# Fitting an antibody to the helical face of a HEPN domain

A surface that mixes charged, polar and oily side chains poses an awkward chemical problem: a binder must cover the oily patches without burying polar groups unpartnered. The target here, a bacterial HEPN domain-containing protein, offered such a surface on its helices. The binder was an antibody Fv, with each chain numbered sequentially.

Target: MIEPLGYLDFAKEILDSIPITEIKIRTAVNRAYYAVYLYAADKYSQAKGNDPSIEAIIRSHARFIKELKLEASQPLQTLGNQLNDLKQDREKADYEYRANVSKNSAQKSYFQALHIKQTVDTAFSSFIG

Starting design: VH: EVKLQESGGGLVQPGGSLKLSCATSGFDFDVSLMYWVRQTPEKRLEWVAYILNNPKYIYYPDTVKGRFTISRDNAKNTLYLQMSRLKSEDTAMYYCARPSIGGGLDYWGQGTTVTVSS VL: DIVLTQSPSSLSASLGDTITITCHASQNIYNWLSWYQQKPGNIPKLLIYKASTLETGVPSRFSGSGSGTGFTLTISSLQPEDIATYYCQQHRNLLYTFGGGTKLEIK

Folding the sequences together gives this model.
């Protein structure tokens, strides 16, 4: 068993490693995205009472992000937008193998993931009693 | 050579306002996460705001939330801190600083002093 | 917030001594801890990052160790220029927190 945010600590370790390679850079972006996605999904499920129907929603990244953007809560809408932005970075790192993904770009994605973690904590603090 | 230079500090009465600036050079400011950190007269170090390269991604501790506003002008390589409704406990040396992924805050400015007293 | 508790708050030692300063984190921060030196009248200066890696130009008599929640800064062969206040700081998250500082004086 692992904690989702452990992937974020691993992404930091990768980006600080020597020698740095583009494969490591792309891997760090992927790990950072999944860390905060899973963290957000877990908190969302708890806020919805761990209803089994939520599992179908959070299994699909696009659907989960869409559901967040449709929430009445401004912090949840903000979370949805932030996750969507980082998802695009992850998609580039995963699928655009002919593009260039720089260390600076990945560091921005990592710091953005840390910020998303903070947004999750703020957005769900009032739902989790 | 990395340079960070704060300005805009001074003496102000409680309830007053100040706007701090941090001029930067020698690094790619457009991609950098930036902090304002203060050092109190008791020598405690406290972060008071951060801003990502995307200026919409901002955060504050509860002690200053709603009173302080961090912003940046990437075209001018300048970081700002607008301080409002200042209190005596806001008296400190204010630094701008740049984190690195592996090293914490690896570059600090020289600081600008804010004194809040009647 | 991750609370860093630094010990001792002040320390007096003789030239040539070896001294240690400790920093305890309220939760696991892996090795994401930095040490800073602030000499009287100066700004803080990064000494050590990733718990044990010396910043460029830092004398080898400085060393850091630890991981998880317990960390130590060691200064061997204490020199007059080592008079300073030392701070630990965690950077596992963006809510950077600092230890309360350790004021080092030379007898």

All structures and outcomes below were model predictions, plausible but untested by experiment. Each mutant was made from, and compared with, the best design so far, called the incumbent. Antibody residues are labelled heavy or light; all others belong to the target.

## Heavy CDR-H3 beside Asp16

The first mutant had serine in place of heavy Gly102, which only grazed Asp16. What followed was an enhancement of predicted binding. The serine hydrogen-bonded to Asp16, although heavy Tyr59 lost its bond to Gln118. A small hydroxyl probably suited the nearby carboxylate, and this mutant became the incumbent.

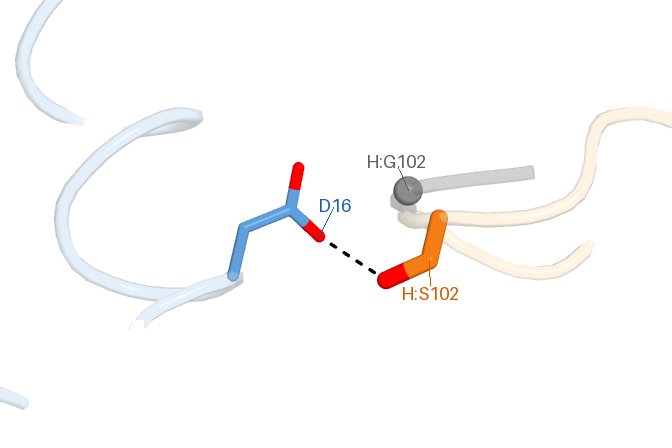
Serine in place of heavy Gly102 beside Asp16, with the old side chain gray, the new one orange and target residues blue, as in all close-ups. Throughout, dashed lines are the polar contacts of just the one model drawn; a bond that most other predictions lack is treated as absent in the text.

Next came lysine in place of heavy Ser102, the new partner of Asp16. In the model, this appeared to compromise binding. Despite its complementary charge, lysine hardly reached Asp16, and contacts from heavy Tyr57 to Gln112 and light His91 to Lys12 were lost. It may have been too long for so close a partner, and serine stayed.

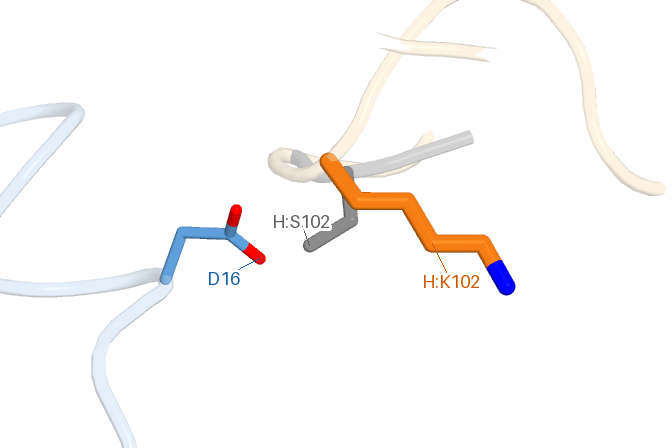
Lysine in place of heavy Ser102, with Asp16.

## Aromatic residues of CDR-H2 and CDR-L1

Heavy Tyr57 lay against Gln82, Gln112 and His115 and hydrogen-bonded to Asp85. With lysine in its place, predicted affinity fell steeply. Lysine formed a salt bridge with Asp85 and still met Gln82 and His115, but left Gln112. An exposed ion pair was apparently poor compensation for a broad ring.

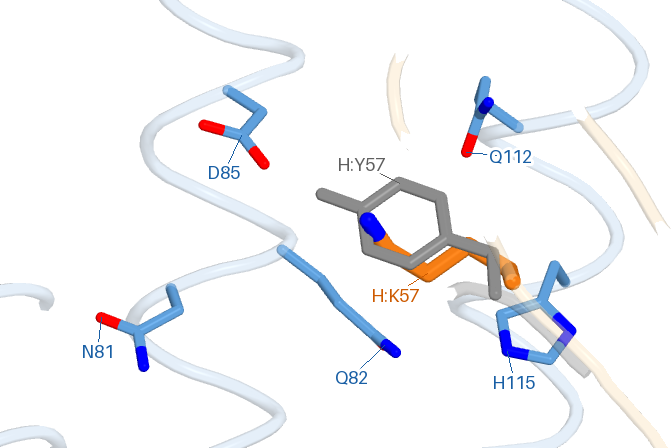
Lysine in place of heavy Tyr57, with Asn81, Gln82, Asp85, Gln112 and His115.

For glutamine in place of light Trp32, which rested on Lys12 and Glu13, the predicted binding outlook was neutral. Glutamine kept only Lys12. Other light-chain contacts with Asp9, Lys12 and Asp16 lapsed, while the heavy chain gained some with Asn104, Asp85 and Gln118. The large indole seemed dispensable, but the incumbent stood.

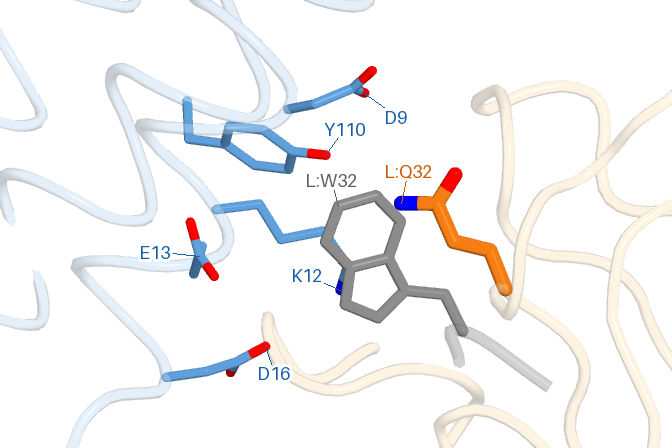
Glutamine in place of light Trp32, with Asp9, Lys12, Glu13, Asp16 and Tyr110.

## The heavy chain along the Lys108–His115 helix

Another mutant carried leucine in place of heavy Asn53, which leaned on Lys108. The computed verdict was a severely impaired binder. Leucine leaned on Lys108 too, so the contacts did not explain the loss. Possibly the polar amide suited these surroundings or helped shape the loop.

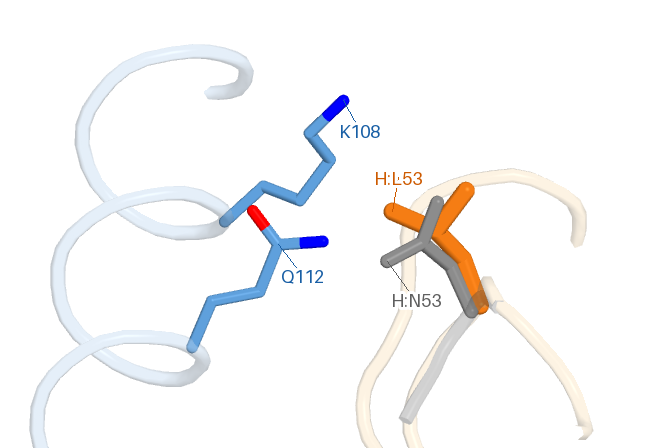
Leucine in place of heavy Asn53, with Lys108 and Gln112.

The binder was then given serine in place of heavy Tyr50, which both packed against His115 and hydrogen-bonded to it. A major impairment of binding was predicted. The model could no longer place the antibody reliably on the target. Serine retained a hydroxyl, but presumably lacked the reach and surface that the ring supplied.

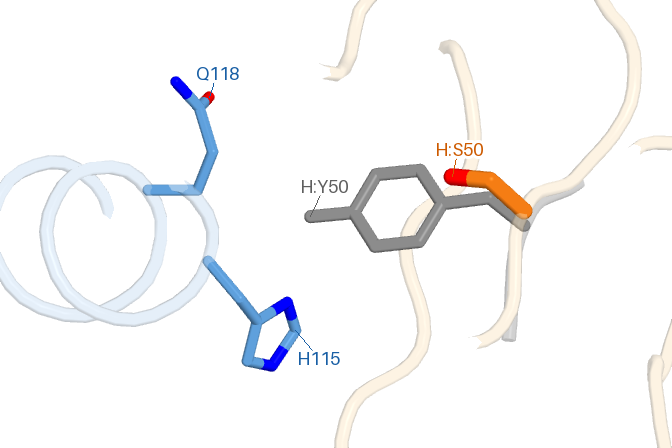
Serine in place of heavy Tyr50, laid onto the earlier design's pose, with His115 and Gln118.

Valine in place of heavy Leu52, which sat against Gln112 and His115, appeared to weaken modelled binding greatly. Valine merely brushed Phe111 and Gln112. Although similarly hydrophobic, it is one carbon shorter and branches closer to the backbone, so it probably left the space underfilled.

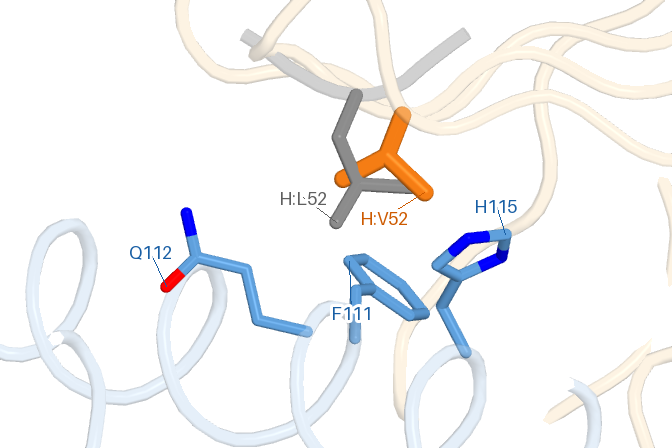
Valine in place of heavy Leu52, with Phe111, Gln112 and His115.

## CDR-H3 between the helices

Heavy Ile101 nestled among Leu15, Gln107, Tyr110 and Phe111, with a backbone hydrogen bond to Lys12. With tyrosine in its place, expected affinity dropped sharply. Tyrosine kept these contacts except Phe111, but the bonds from heavy Ser102 to Asp16 and light His91 to Lys12 disappeared. The larger ring probably nudged its neighbours out of position.

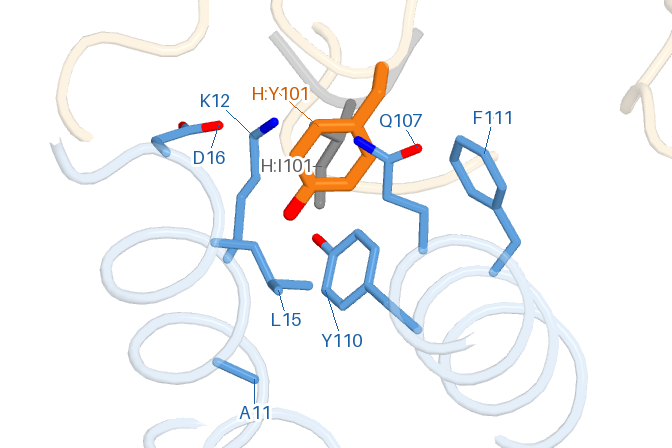
Tyrosine in place of heavy Ile101, with Ala11, Lys12, Leu15, Asp16, Gln107, Tyr110 and Phe111.

## CDR-H2 around Asp85 and His115

For glutamate in place of heavy Pro55, which had no lasting contact with the target, the predicted binding outlook was positive. Glutamate made none either, but neighbouring heavy Lys56 gained a salt bridge with Asp85. Removing proline's backbone constraint may have let the loop reposition that lysine. This mutant became the incumbent.

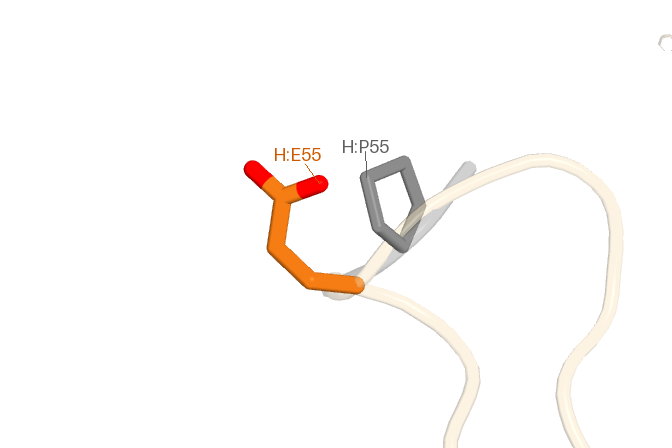
Glutamate in place of heavy Pro55, with no target residue close enough to be drawn.

The next mutant had serine in place of heavy Ile58, which only skimmed His115. The model's verdict was an impaired binder. Serine skimmed His115 likewise, but the surrounding contacts shifted. Heavy Leu52 traded Phe111 for His115 and heavy Asn53 bonded to Gln112, while heavy Val31 left Lys108 and heavy Tyr57 lost its bond to Asp85. Isoleucine may have braced the loop.

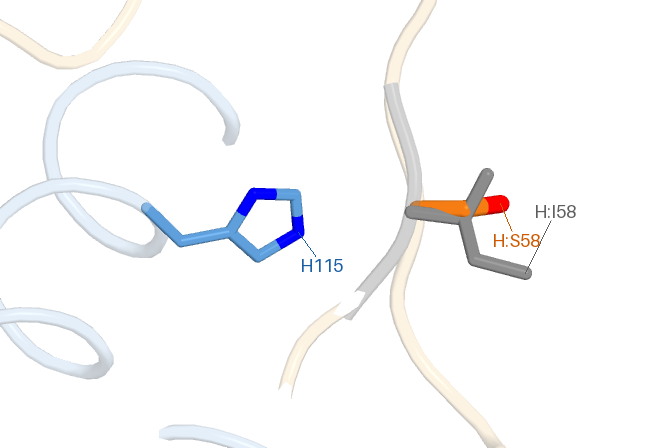
Serine in place of heavy Ile58, with His115.

The binder was also changed by putting asparagine in place of heavy Tyr57, still the partner of Gln82, Asp85, Gln112 and His115. Predicted binding suffered. Asparagine hydrogen-bonded to Gln82 and touched His115 but missed Asp85 and Gln112, while heavy Pro99 replaced heavy Leu52 against Phe111. The amide was probably too short to span the patch.

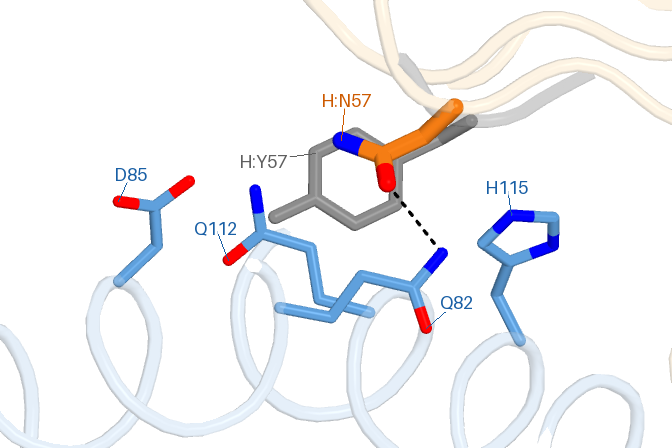
Asparagine in place of heavy Tyr57, with Gln82, Asp85, Gln112 and His115.

Arginine in place of the same heavy Tyr57 appeared, in the model, to compromise binding severely. Like lysine, it met Gln82 and His115, paired with Asp85 and lost Gln112. Heavy Lys56 also lost its own salt bridge to Asp85, suggesting competition. Every replacement here had given up Gln112, and both cations fared particularly badly, so a neutral ring seemed the best fit.

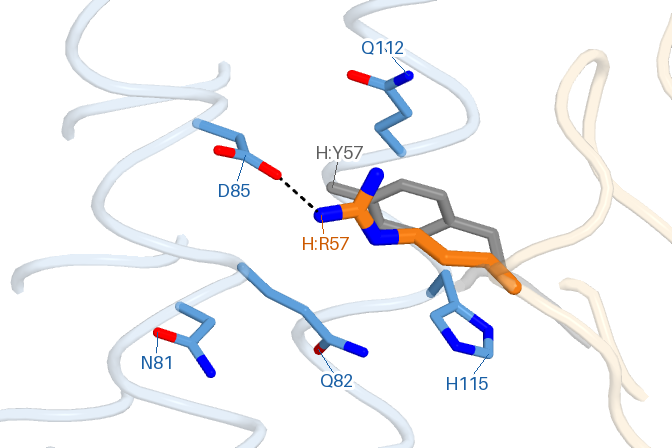
Arginine in place of heavy Tyr57, with Asn81, Gln82, Asp85, Gln112 and His115.

Heavy Leu52 now lay against Lys108, Phe111 and Gln112. With phenylalanine in its place, computed affinity fell a long way. The ring kept Phe111 and Gln112 but exchanged Lys108 for His115. Heavy Val31 also left Lys108, while heavy Tyr59 reached His115 and heavy Pro99 reached Phe111. Taken with valine, this suggested that leucine's particular shape mattered more than sheer contact.

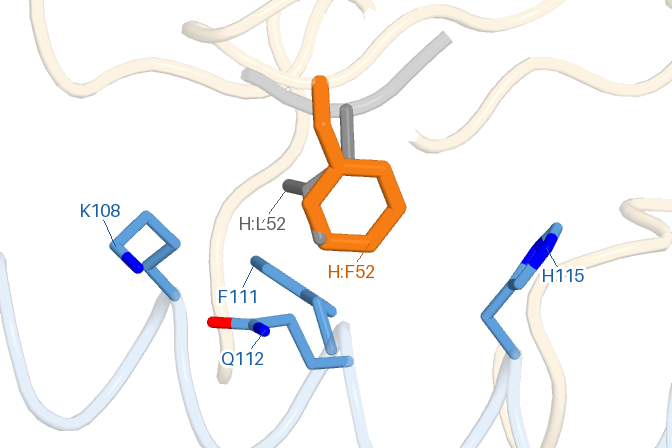
Phenylalanine in place of heavy Leu52, with Lys108, Phe111, Gln112 and His115.

## Polar contacts at Lys12, His115 and Asp9

For glutamine in place of light His91, which hydrogen-bonded to Lys12, the outlook was little change in predicted binding. Glutamine made no persistent contact with the target. The bond was probably worth little, as is common where water competes for a lysine, and the incumbent was retained.

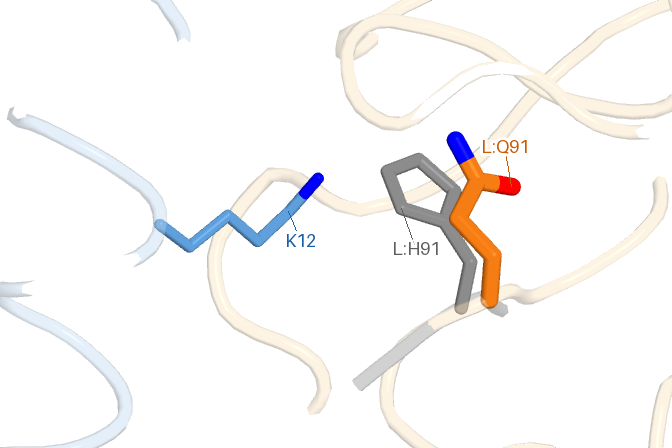
Glutamine in place of light His91, with Lys12.

A further mutant carried arginine in place of heavy Tyr50, whose ring and hydroxyl engaged His115. The predicted verdict was a greatly impaired binder. As with serine, no dependable binding arrangement emerged. Neither a small hydroxyl nor a long cation could stand in, suggesting that His115 needed the tyrosine's combination of shape and hydrogen bonding.

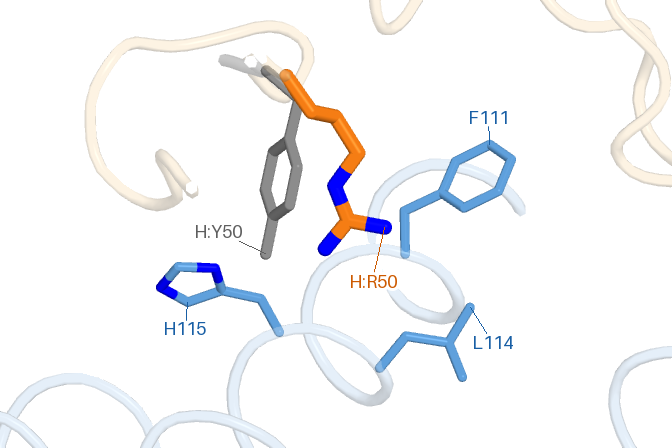
Arginine in place of heavy Tyr50, laid onto the earlier design's pose, with Phe111, Leu114 and His115.

The binder was then given tyrosine in place of light Trp32, which by now rested on Asp9 and Lys12. Predicted binding was enhanced. Tyrosine stayed against Lys12 and hydrogen-bonded to Asp9, although heavy Val31 left Lys108, light Lys50 packed less against Asp16 and light His91 lost its bond to Lys12. The hydroxyl probably supplied a bond that neither tryptophan nor glutamine had made. This mutation was kept.

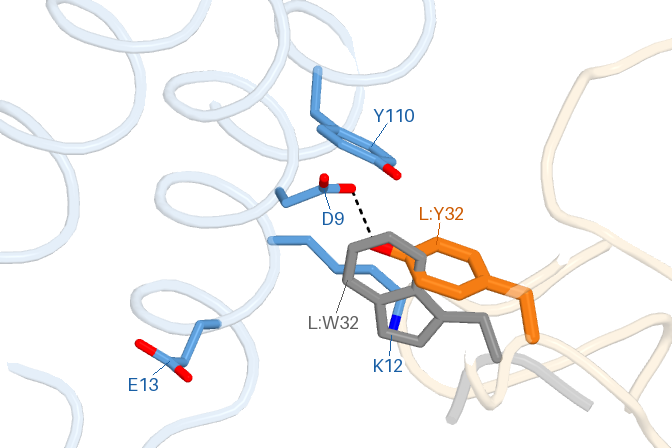
Tyrosine in place of light Trp32, with Asp9, Lys12, Glu13 and Tyr110.

## What the target wants from a binder

The best design combined heavy Ser102, heavy Glu55 and light Tyr32. It was predicted to bind far better than the starting antibody, with a confidently modelled interface.

Final design: VH: EVKLQESGGGLVQPGGSLKLSCATSGFDFDVSLMYWVRQTPEKRLEWVAYILNNEKYIYYPDTVKGRFTISRDNAKNTLYLQMSRLKSEDTAMYYCARPSISGGLDYWGQGTTVTVSS VL: DIVLTQSPSSLSASLGDTITITCHASQNIYNYLSWYQQKPGNIPKLLIYKASTLETGVPSRFSGSGSGTGFTLTISSLQPEDIATYYCQQHRNLLYTFGGGTKLEIK

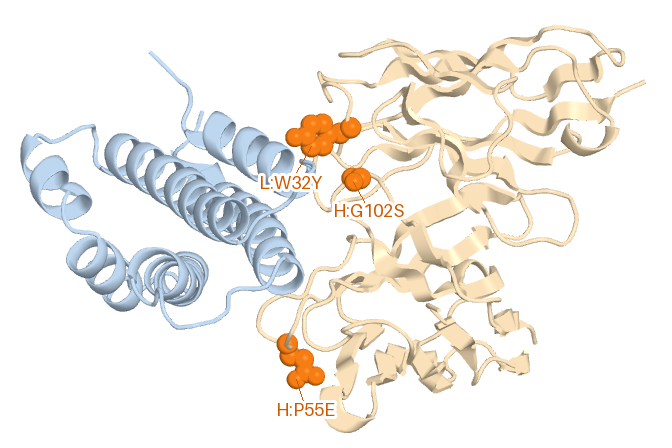
The whole final complex, with the target pale blue, the binder pale orange and the side chains that differ from the start as orange spheres.

The predictions favored closely fitted, uncharged side chains at the centre. These were tyrosines at heavy 50 and 57 against His115, leucine at heavy 52 against Phe111 and Gln112, asparagine at heavy 53 beside Lys108, and isoleucine at heavy 101 against Leu15 and Tyr110. Heavy Leu33 and light Leu94 also covered Phe111, but were never varied.

At the acidic margins, the model preferred hydroxyl donors: serine at heavy 102 for Asp16 and tyrosine at light 32 for Asp9. Existing cations, heavy Lys56, light Lys50 and light Arg92, paired with Asp85, Asp16 and Asp9 respectively. Glutamate at heavy 55 and isoleucine at heavy 58 seemed to help indirectly, while light 91 tolerated glutamine.

The predictions argued against replacing either central tyrosine, resizing heavy Leu52, enlarging heavy Ile101, making heavy Asn53 hydrophobic, or trading a well-placed hydrogen bond for a long cation merely because an aspartate lay nearby.